Designing a nanobody against the acetylase RimI

The surface in question lies on RimI, the ribosomal protein S18 acetylase of Mucilaginibacter, and takes in the start of the chain, nearby strands, and a helix with the loop that follows it. The binder is a 112-residue nanobody. All structures and effects on binding here are model predictions, and experiments might show something different.

Target sequence: MKSSNLYIRPFNEADRDKLKEIYLLCRIQVFYWIDSLLFTLNDFDAHTRDEDIWVAECDGGVVGFMAVWSPDAFIHHLYIDAAHRGKGIGKALLALAKQTYPSPLSLKCLVKNEAALQFYRALGWDVAEEGSDALGDYFLMKSK

Starting nanobody: EVQLVESGGGLVQAGGSLRLSCVASGIDISEYQLAWYRQPPGNERDWVATIHGDESEEADSVKGRFTVSRDNAKNTLYLQMNSLEPEDTATYYCWDLFTEIWGQGTLVTVSS

Folding the sequences together gives this model.
């Protein structure tokens, strides 16, 4: 993807409705083992409170975001609209995080989310710990 | 080889202004998203401003005081810093998102 087609910037309030939609739809699709009735549009606000939100635009449209809990350099959310996956957008968001927050970065990747796990391992992230939460078993992963 | 070289830093009194430059070689900056970051002494690096095409954004802490711009013909990124405060004291770096290259930095010291 040419850099002129992708723009990563801070969250603006005008983005909120689109990001709520992306967050809902991505979680329904990705977390197929969880009852989709548990996911709502209002989850976005509750789950990103007090976090730094970086928005990805592709060809002038919002296509994804990354939410970071900055005190721990913890990437809480990273979601790309399904139609725009595989275009390096997630890698670009993580590159920005690497430059913006102290190393190592960390995140939780659900064990059943095989595609995300392969993505993070290909970028050099390592599993540091394992755990469980309401969404299932997860790996705590750390960047190099 | 891609290089980014910052300049224009120095000592300035509070309320003053400086213009930082970042000269790029090895890439055409008109094709890339570029950013300014700063690292205050003894502290972590902070995002300052980003520019892509005709769009730019500045961090809330500097919005209205700092303006990012670029001159594609000179392959140079700028940061115009006005109404400087002691809290702006830091080493300032330019950074390119896609090559993930950053420069050696230029020190800005704002005295009260």
């Amino acid at each position: 993807m040419k850099s002129s087609n992708l723009y990563i910037r801070p969250f603006n309030e005008a983005d909120r409705d689109k990001l709520k939609e992306i967050y809902l739809l991505c979680r329904i699709q990705v977390f197929y083992w969880i009852d989709s009735l548990l996911f709502t549009l209002n989850d976005f606000d509750a789950h990103t409170r007090d976090e730094d939100i970086w928005v990805a635009e592709c060809d002038g449209g919002v296509v994804g975001f990354m939410a970071v809990w900055s005190p721990d350099a913890f990437i809480h959310h990273l979601y790309i609209d399904a139609a725009h996956r595989g275009k390096g957008i997630g890698k670009a968001l993580l590159a920005l995080a690497k430059q913006t927050y102290p190393s190592p970065l960390s995140l939780k990747c659900l064990v059943k989310n095989e595609a995300a796990l392969q993505f993070y391992r290909a970028l050099g992230w390592d599993v540091a710990e394992e755990g469980s939460d309401a969404l299932g078993d997860y790996f705590l992963m750390k960047s190099k | 080889e891609v290089q980014l070289v910052e300049s224009g830093g120095g000592l300035v009194q509070a309320g003053g202004s400086l213009r930082l430059s970042c000269v790029a070689s090895g890439i055409d900056i008109s094709e890339y998203q570029l950013a300014w970051y700063r690292q205050p002494p003894g502290n972590e690096r902070d995002w300052v401003a980003t520019i892509h095409g005709d769009e730019s954004e500045e961090a809330d802490s500097v919005k209205g005081r700092f303006t990012v711009s670029r001159d594609n013909a000179k392959n140079t990124l700028y940061l115009q810093m006005n109404s400087l405060e002691p809290e702006d004291t830091a080493t300032y770096y330019c950074w390119d998102l896609f090559t993930e290259i950053w420069g050696q930095g230029t020190l800005v010291t704002v005295s009260s």

Residues are numbered sequentially along each chain, without an antibody numbering scheme. Every mutation is in the nanobody, and each design is compared with the parent sequence, the best one so far.

Problem: The starting nanobody has no reliable pose, so its contacts are unknown. What happens when E31S in CDR1, E55Y in CDR2 and W95T in CDR3 remove two negative charges and a large ring?

Solution: The design comes out behind in the prediction and is dropped. Its placement is still uncertain, so no contact explains the result.

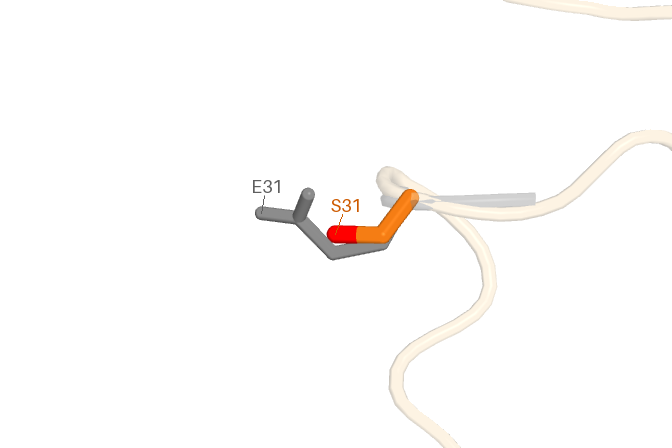
E31S, with the old binder laid onto the new pose and no target residue near enough to draw; close-ups show old side chains in gray, new ones in orange and target residues in blue. The close-ups each come from a single predicted structure, whose polar contacts are dashed; some don't hold up in repeat predictions, and the text doesn't count them.

Problem: W95Y puts a smaller aromatic ring in place of the binder's Trp95, whose partners are unknown. How does that fare?

Solution: The calculation disfavors it. No dependable pose emerges to suggest why, and tryptophan stays.

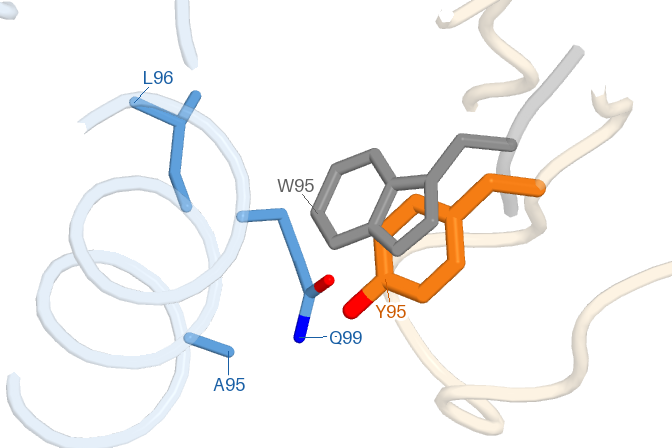
W95Y with target Ala95, Leu96 and Gln99.

Problem: The binder's Leu97, in CDR3, also has no established contacts. What comes of L97I, which moves the side chain's branch nearer the backbone?

Solution: The predicted effect is negative. The binder remains unplaced, leaving the cause open, and leucine is kept.

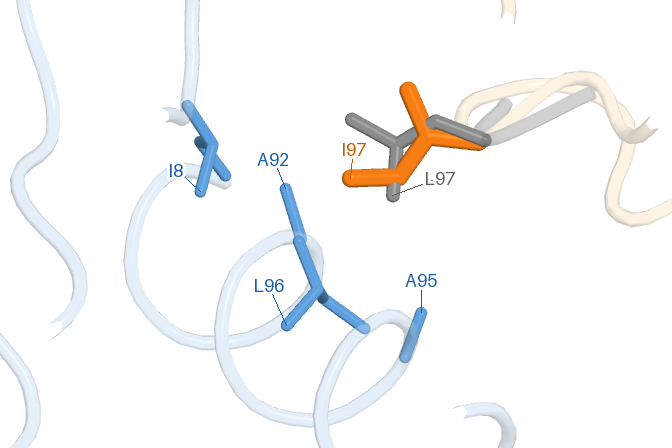
L97I with target Ile8, Ala92, Ala95 and Leu96.

Problem: E57D shortens an acidic CDR2 side chain with no known partners by one carbon. Does so small a change matter?

Solution: The modelled interface improves, and this design becomes the parent sequence. A credible pose appears, in which the binder's Asp57 hydrogen bonds to target Tyr7, both through the backbone and through a further bond, and rests against target Arg9 and Pro10. The shorter side chain probably fits this strand better.

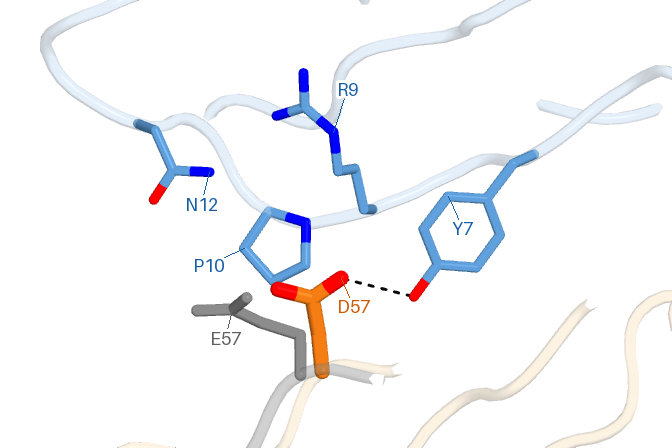
E57D with target Tyr7, Arg9, Pro10 and Asn12.

Problem: In this pose the binder's Leu97 lies against target Ile8 and Ala92. What does the unbranched, more flexible side chain of L97M do there?

Solution: It comes out behind in the prediction, so leucine stays. Methionine keeps the contact with target Ile8 but not Ala92. The binder's Arg45 gains a hydrogen bond to target Gln99, while its Phe98 leaves target Met1. Leucine's shape may suit this nonpolar patch better.

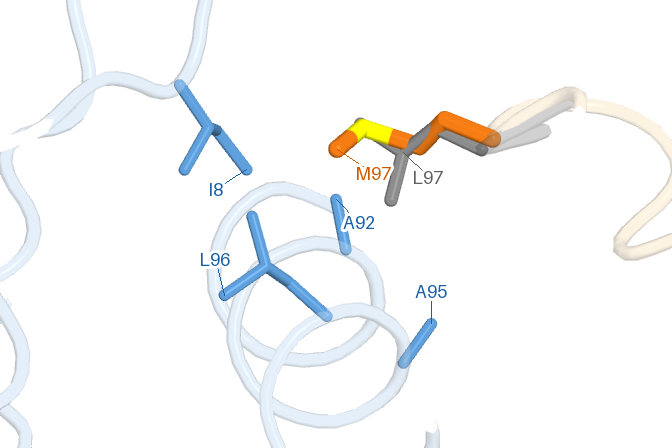
L97M with target Ile8, Ala92, Ala95 and Leu96.

Problem: In CDR2, His52 hydrogen bonds to the backbone of target Ser4 and touches target Ser4 and Tyr7. Binder Glu55 leans on that same tyrosine, near the like charge of target Glu57, and binder Asp57 hydrogen bonds to it. What follows from H52N, E55R and D57E together?

Solution: The calculation strongly disfavors the combination, which is discarded, and the pose becomes unreliable. Undoing the helpful change at position 57 is a plausible cause, but the three effects cannot be separated.

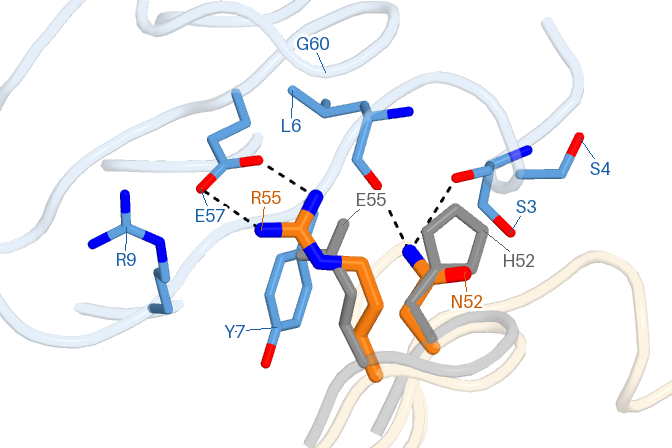
H52N and E55R with target Ser3, Ser4, Leu6, Tyr7, Arg9, Glu57 and Gly60.

Problem: E55G alone removes the binder side chain that lies on target Tyr7 and close to target Glu57. How do packing and charge repulsion balance?

Solution: The modelled interface deteriorates sharply, with no trustworthy pose left, so glutamate stays. Packing on the tyrosine may outweigh the repulsion, or glycine may make the loop too flexible.

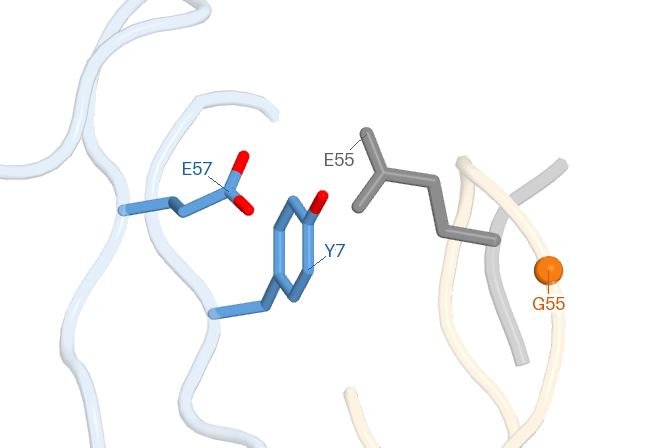
E55G with target Tyr7 and Glu57.

Problem: The binder's Tyr32, in CDR1, grazes target Ser3. Its Leu97 meets target Ile8 and Ala92, and its Phe98 meets target Met1 and Ser3. What is the joint effect of Y32P, L97I and F98L?

Solution: The design falls far behind in the prediction, loses its defined placement and is set aside. Proline could distort CDR1, and the other changes could spoil CDR3 packing, but none can be singled out.

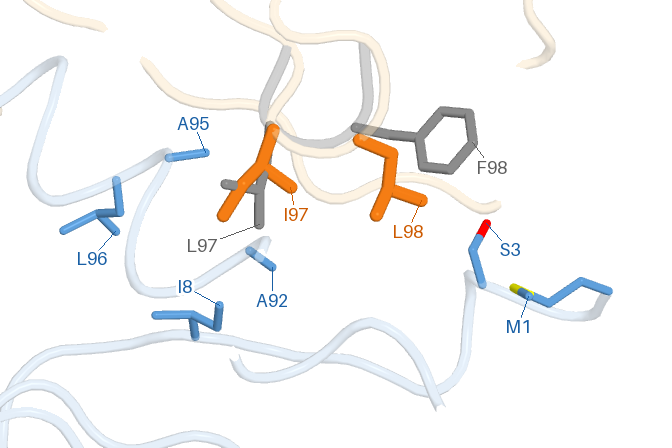
L97I and F98L with target Met1, Ser3, Ile8, Ala92, Ala95 and Leu96.

Problem: H52D puts an acid where the binder's histidine touches target Ser4 and Tyr7 and bonds to the backbone of that serine. How is it received?

Solution: The predicted effect is strongly negative, and histidine is retained. The model no longer settles on a pose. Aspartate's charged side chain cannot donate a hydrogen bond to a backbone carbonyl, and it adds charge to an already acidic loop, either of which may matter.

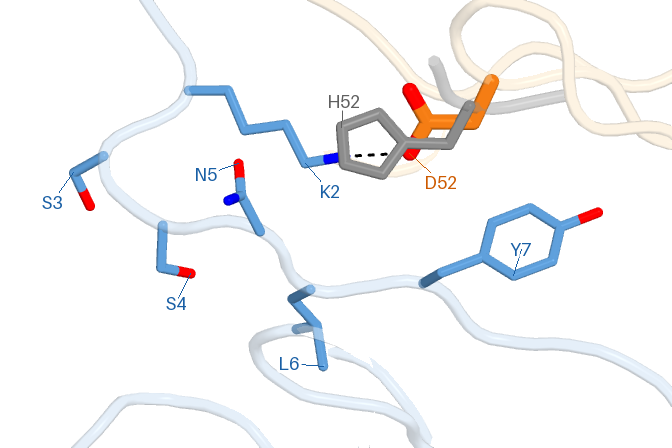
H52D with target Lys2, Ser3, Ser4, Asn5, Leu6 and Tyr7.

Problem: The binder's Tyr32 only brushes target Ser3. What does the smaller ring of Y32H bring?

Solution: The calculation favors it, making this the new parent sequence. Histidine touches target Ser3 just as lightly, so the contacts do not explain the gain.

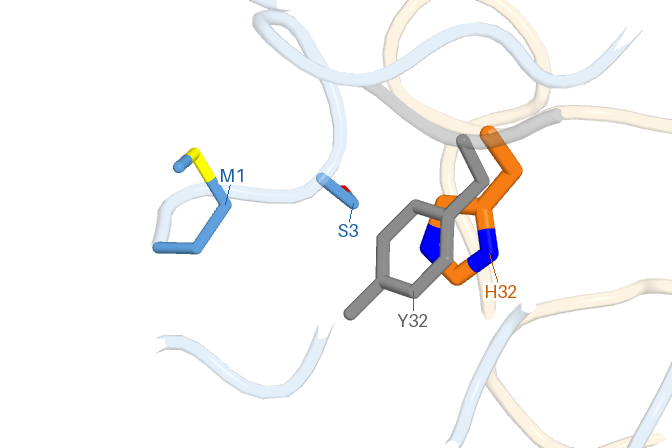
Y32H with target Met1 and Ser3.

Problem: The binder's His52 now bonds to the backbone of target Ser3 and Leu6 and lies against target Ser4 and Tyr7. Its Gly53 has no lasting contact, and its Trp95 covers target Ala95, Leu96 and Gln99. What results from H52N, G53S and W95S?

Solution: The design comes out far ahead in the prediction, and all three mutations are carried forward. Binder Asn52 keeps the bond to target Leu6 and the contact with Tyr7, while binder Ser53 and Ser95 just reach target Ser4 and Gln99, respectively. In CDR3, Asp96 gains a backbone hydrogen bond to target Gln99, and Leu97 trades target Ala92 for Ala95. Binder Trp102 loses its hydrogen bond to target Gln99. Removing the bulky ring may let CDR3 settle against the helix, although no single mutation can take the credit.

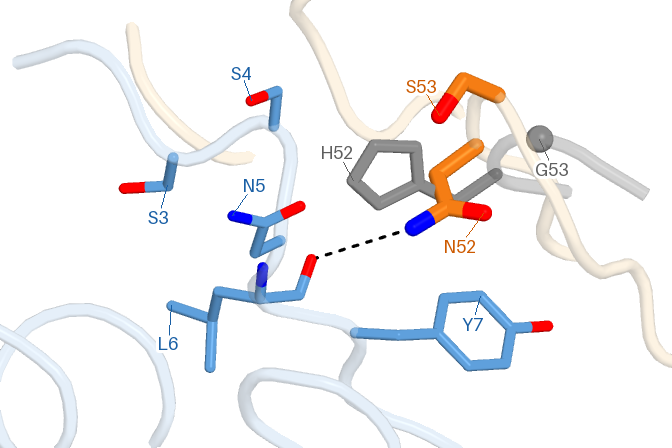
H52N and G53S with target Ser3, Ser4, Asn5, Leu6 and Tyr7.

Problem: The binder's Ser56, in CDR2, makes only glancing contact with target Tyr7. What does a charge do there, as in S56D?

Solution: The prediction is essentially unchanged, and the parent sequence stands. Aspartate's contact with the tyrosine is equally faint, suggesting that this side chain contributes little.

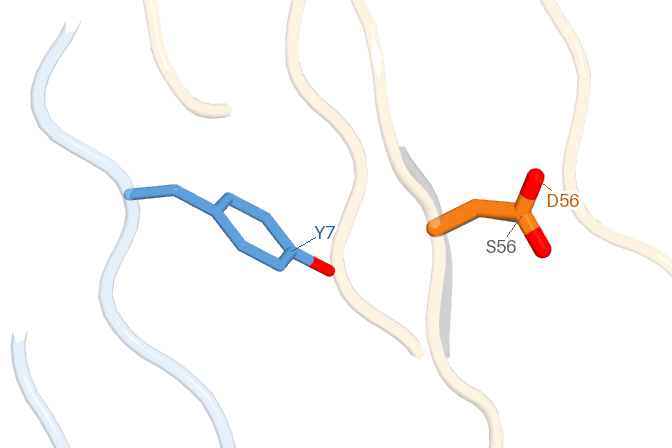
S56D with target Tyr7.

Problem: The binder's Asp96 holds target Gln99 through a backbone hydrogen bond. What happens when D96G removes its side chain?

Solution: The modelled interface deteriorates greatly, and aspartate is kept. Glycine hardly reaches target Gln99, though binder Ser95 now bonds to it. Binder Asn52 loses its bond to target Leu6, and binder Glu100 leaves target Ala95. A looser CDR3 may disturb the whole fit.

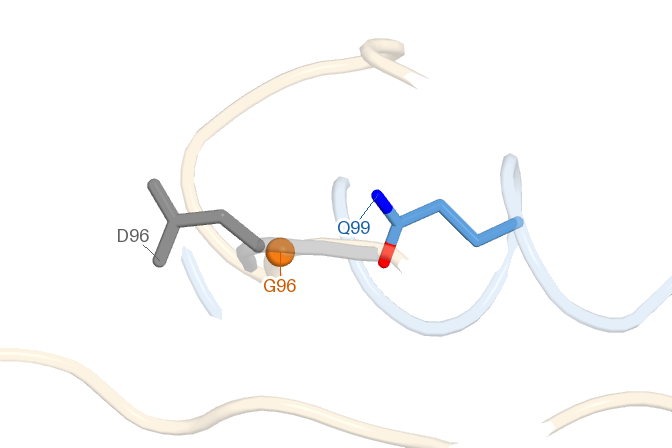
D96G with target Gln99.

Problem: Binder Glu55 lies on target Tyr7, binder Ser56 skims it, and binder Asp57 bonds to it while touching target Pro10. How do E55G, S56A and D57Y fare together?

Solution: They are heavily disfavored by the calculation and dropped. Positions 55 and 56 lose steady contact, and binder Tyr57 rests on target Arg9 and Pro10 without the old hydrogen bonds. Binder Gln33 and Thr50 leave target Tyr7, Asn52 loses its bond to target Leu6, and binder Asp54 nears the like charge of target Glu57. The grip around the tyrosine seems to unravel, with the blame undivided among the three.

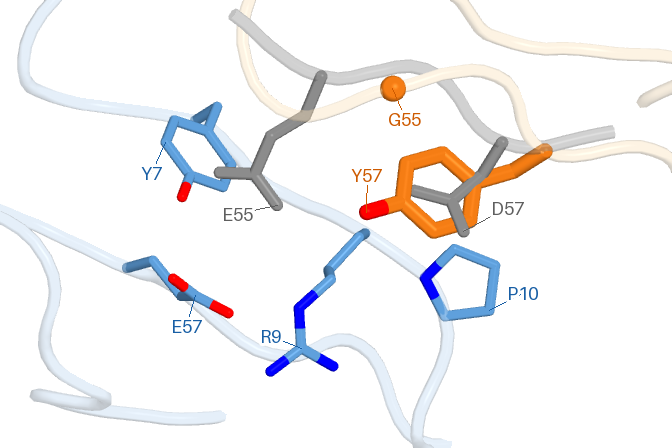
D57Y and E55G with target Tyr7, Arg9, Pro10 and Glu57.

Problem: The binder's Asn52 bonds to the backbone of target Leu6 and touches target Tyr7. What does the larger side chain of N52Y offer?

Solution: The predicted effect is negative, so asparagine remains. Tyrosine spreads over target Asn5, Leu6 and Tyr7 but lacks the hydrogen bond, for which the extra packing apparently does not compensate.

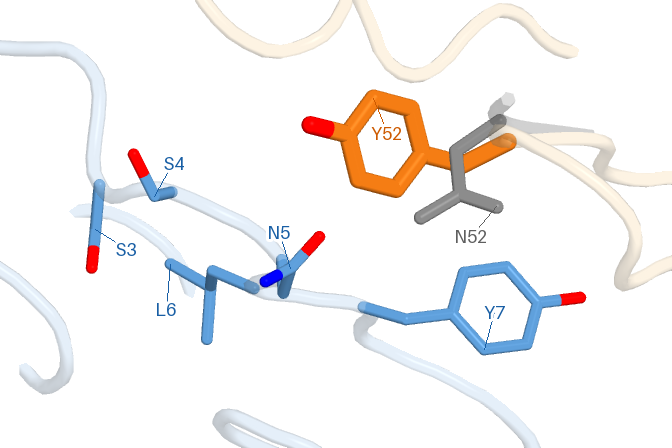
N52Y with target Ser3, Ser4, Asn5, Leu6 and Tyr7.

Problem: The binder's Glu31 lightly touches target Ser3 and Ser4. What comes of shortening it with E31D?

Solution: The calculation rates the two about level, and glutamate stays. Aspartate grazes only target Ser4, consistent with a position at the interface's edge.

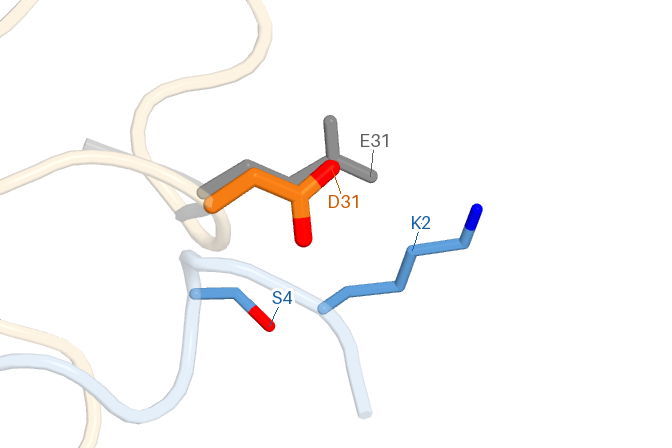
E31D with target Lys2 and Ser4.

The best design carries Y32H, H52N, G53S, E57D and W95S. It comes out far ahead of the start in the prediction and has a confidently modelled interface.

Best sequence: EVQLVESGGGLVQAGGSLRLSCVASGIDISEHQLAWYRQPPGNERDWVATINSDESDEADSVKGRFTVSRDNAKNTLYLQMNSLEPEDTATYYCSDLFTEIWGQGTLVTVSS

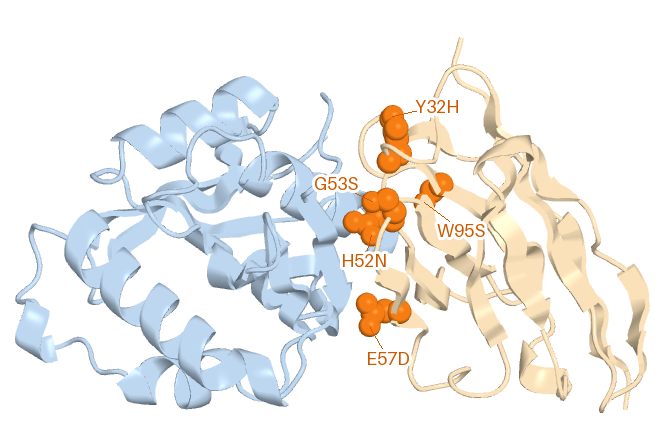
The final complex, with the target pale blue, the binder pale orange and side chains that differ from the start as orange spheres.

The predictions favor a binder that holds two patches. On the target's first strand, Tyr7 is surrounded by binder Gln33, Thr50, Asn52, Glu55 and Asp57. The preferred chemistry is a short acid at 57, an uncharged hydrogen-bonding side chain at 52 that reaches the backbone of target Leu6, and a side chain at 55 that packs on the tyrosine. Binder Trp47 adds aromatic contact with target Pro10 and Trp54, and Phe98 meets target Ser3 and Leu6.

On the helix, the modelled interface pairs binder Leu97 with target Ala95 and Leu96, and binder Glu100 forms a salt bridge with target Lys98. Target Gln99 is held by binder Asp96, Arg45, Tyr37 and Trp102, though the framework contacts were never tested by mutation. Histidine is favored over tyrosine at binder position 32, and serines at 53 and 95 are supported only together with Asn52. Positions 31 and 56 accept aspartate with little effect. The calculations argue against glycine at 55 or 96, aspartate or tyrosine at 52, glutamate at 57, and methionine or isoleucine at 97.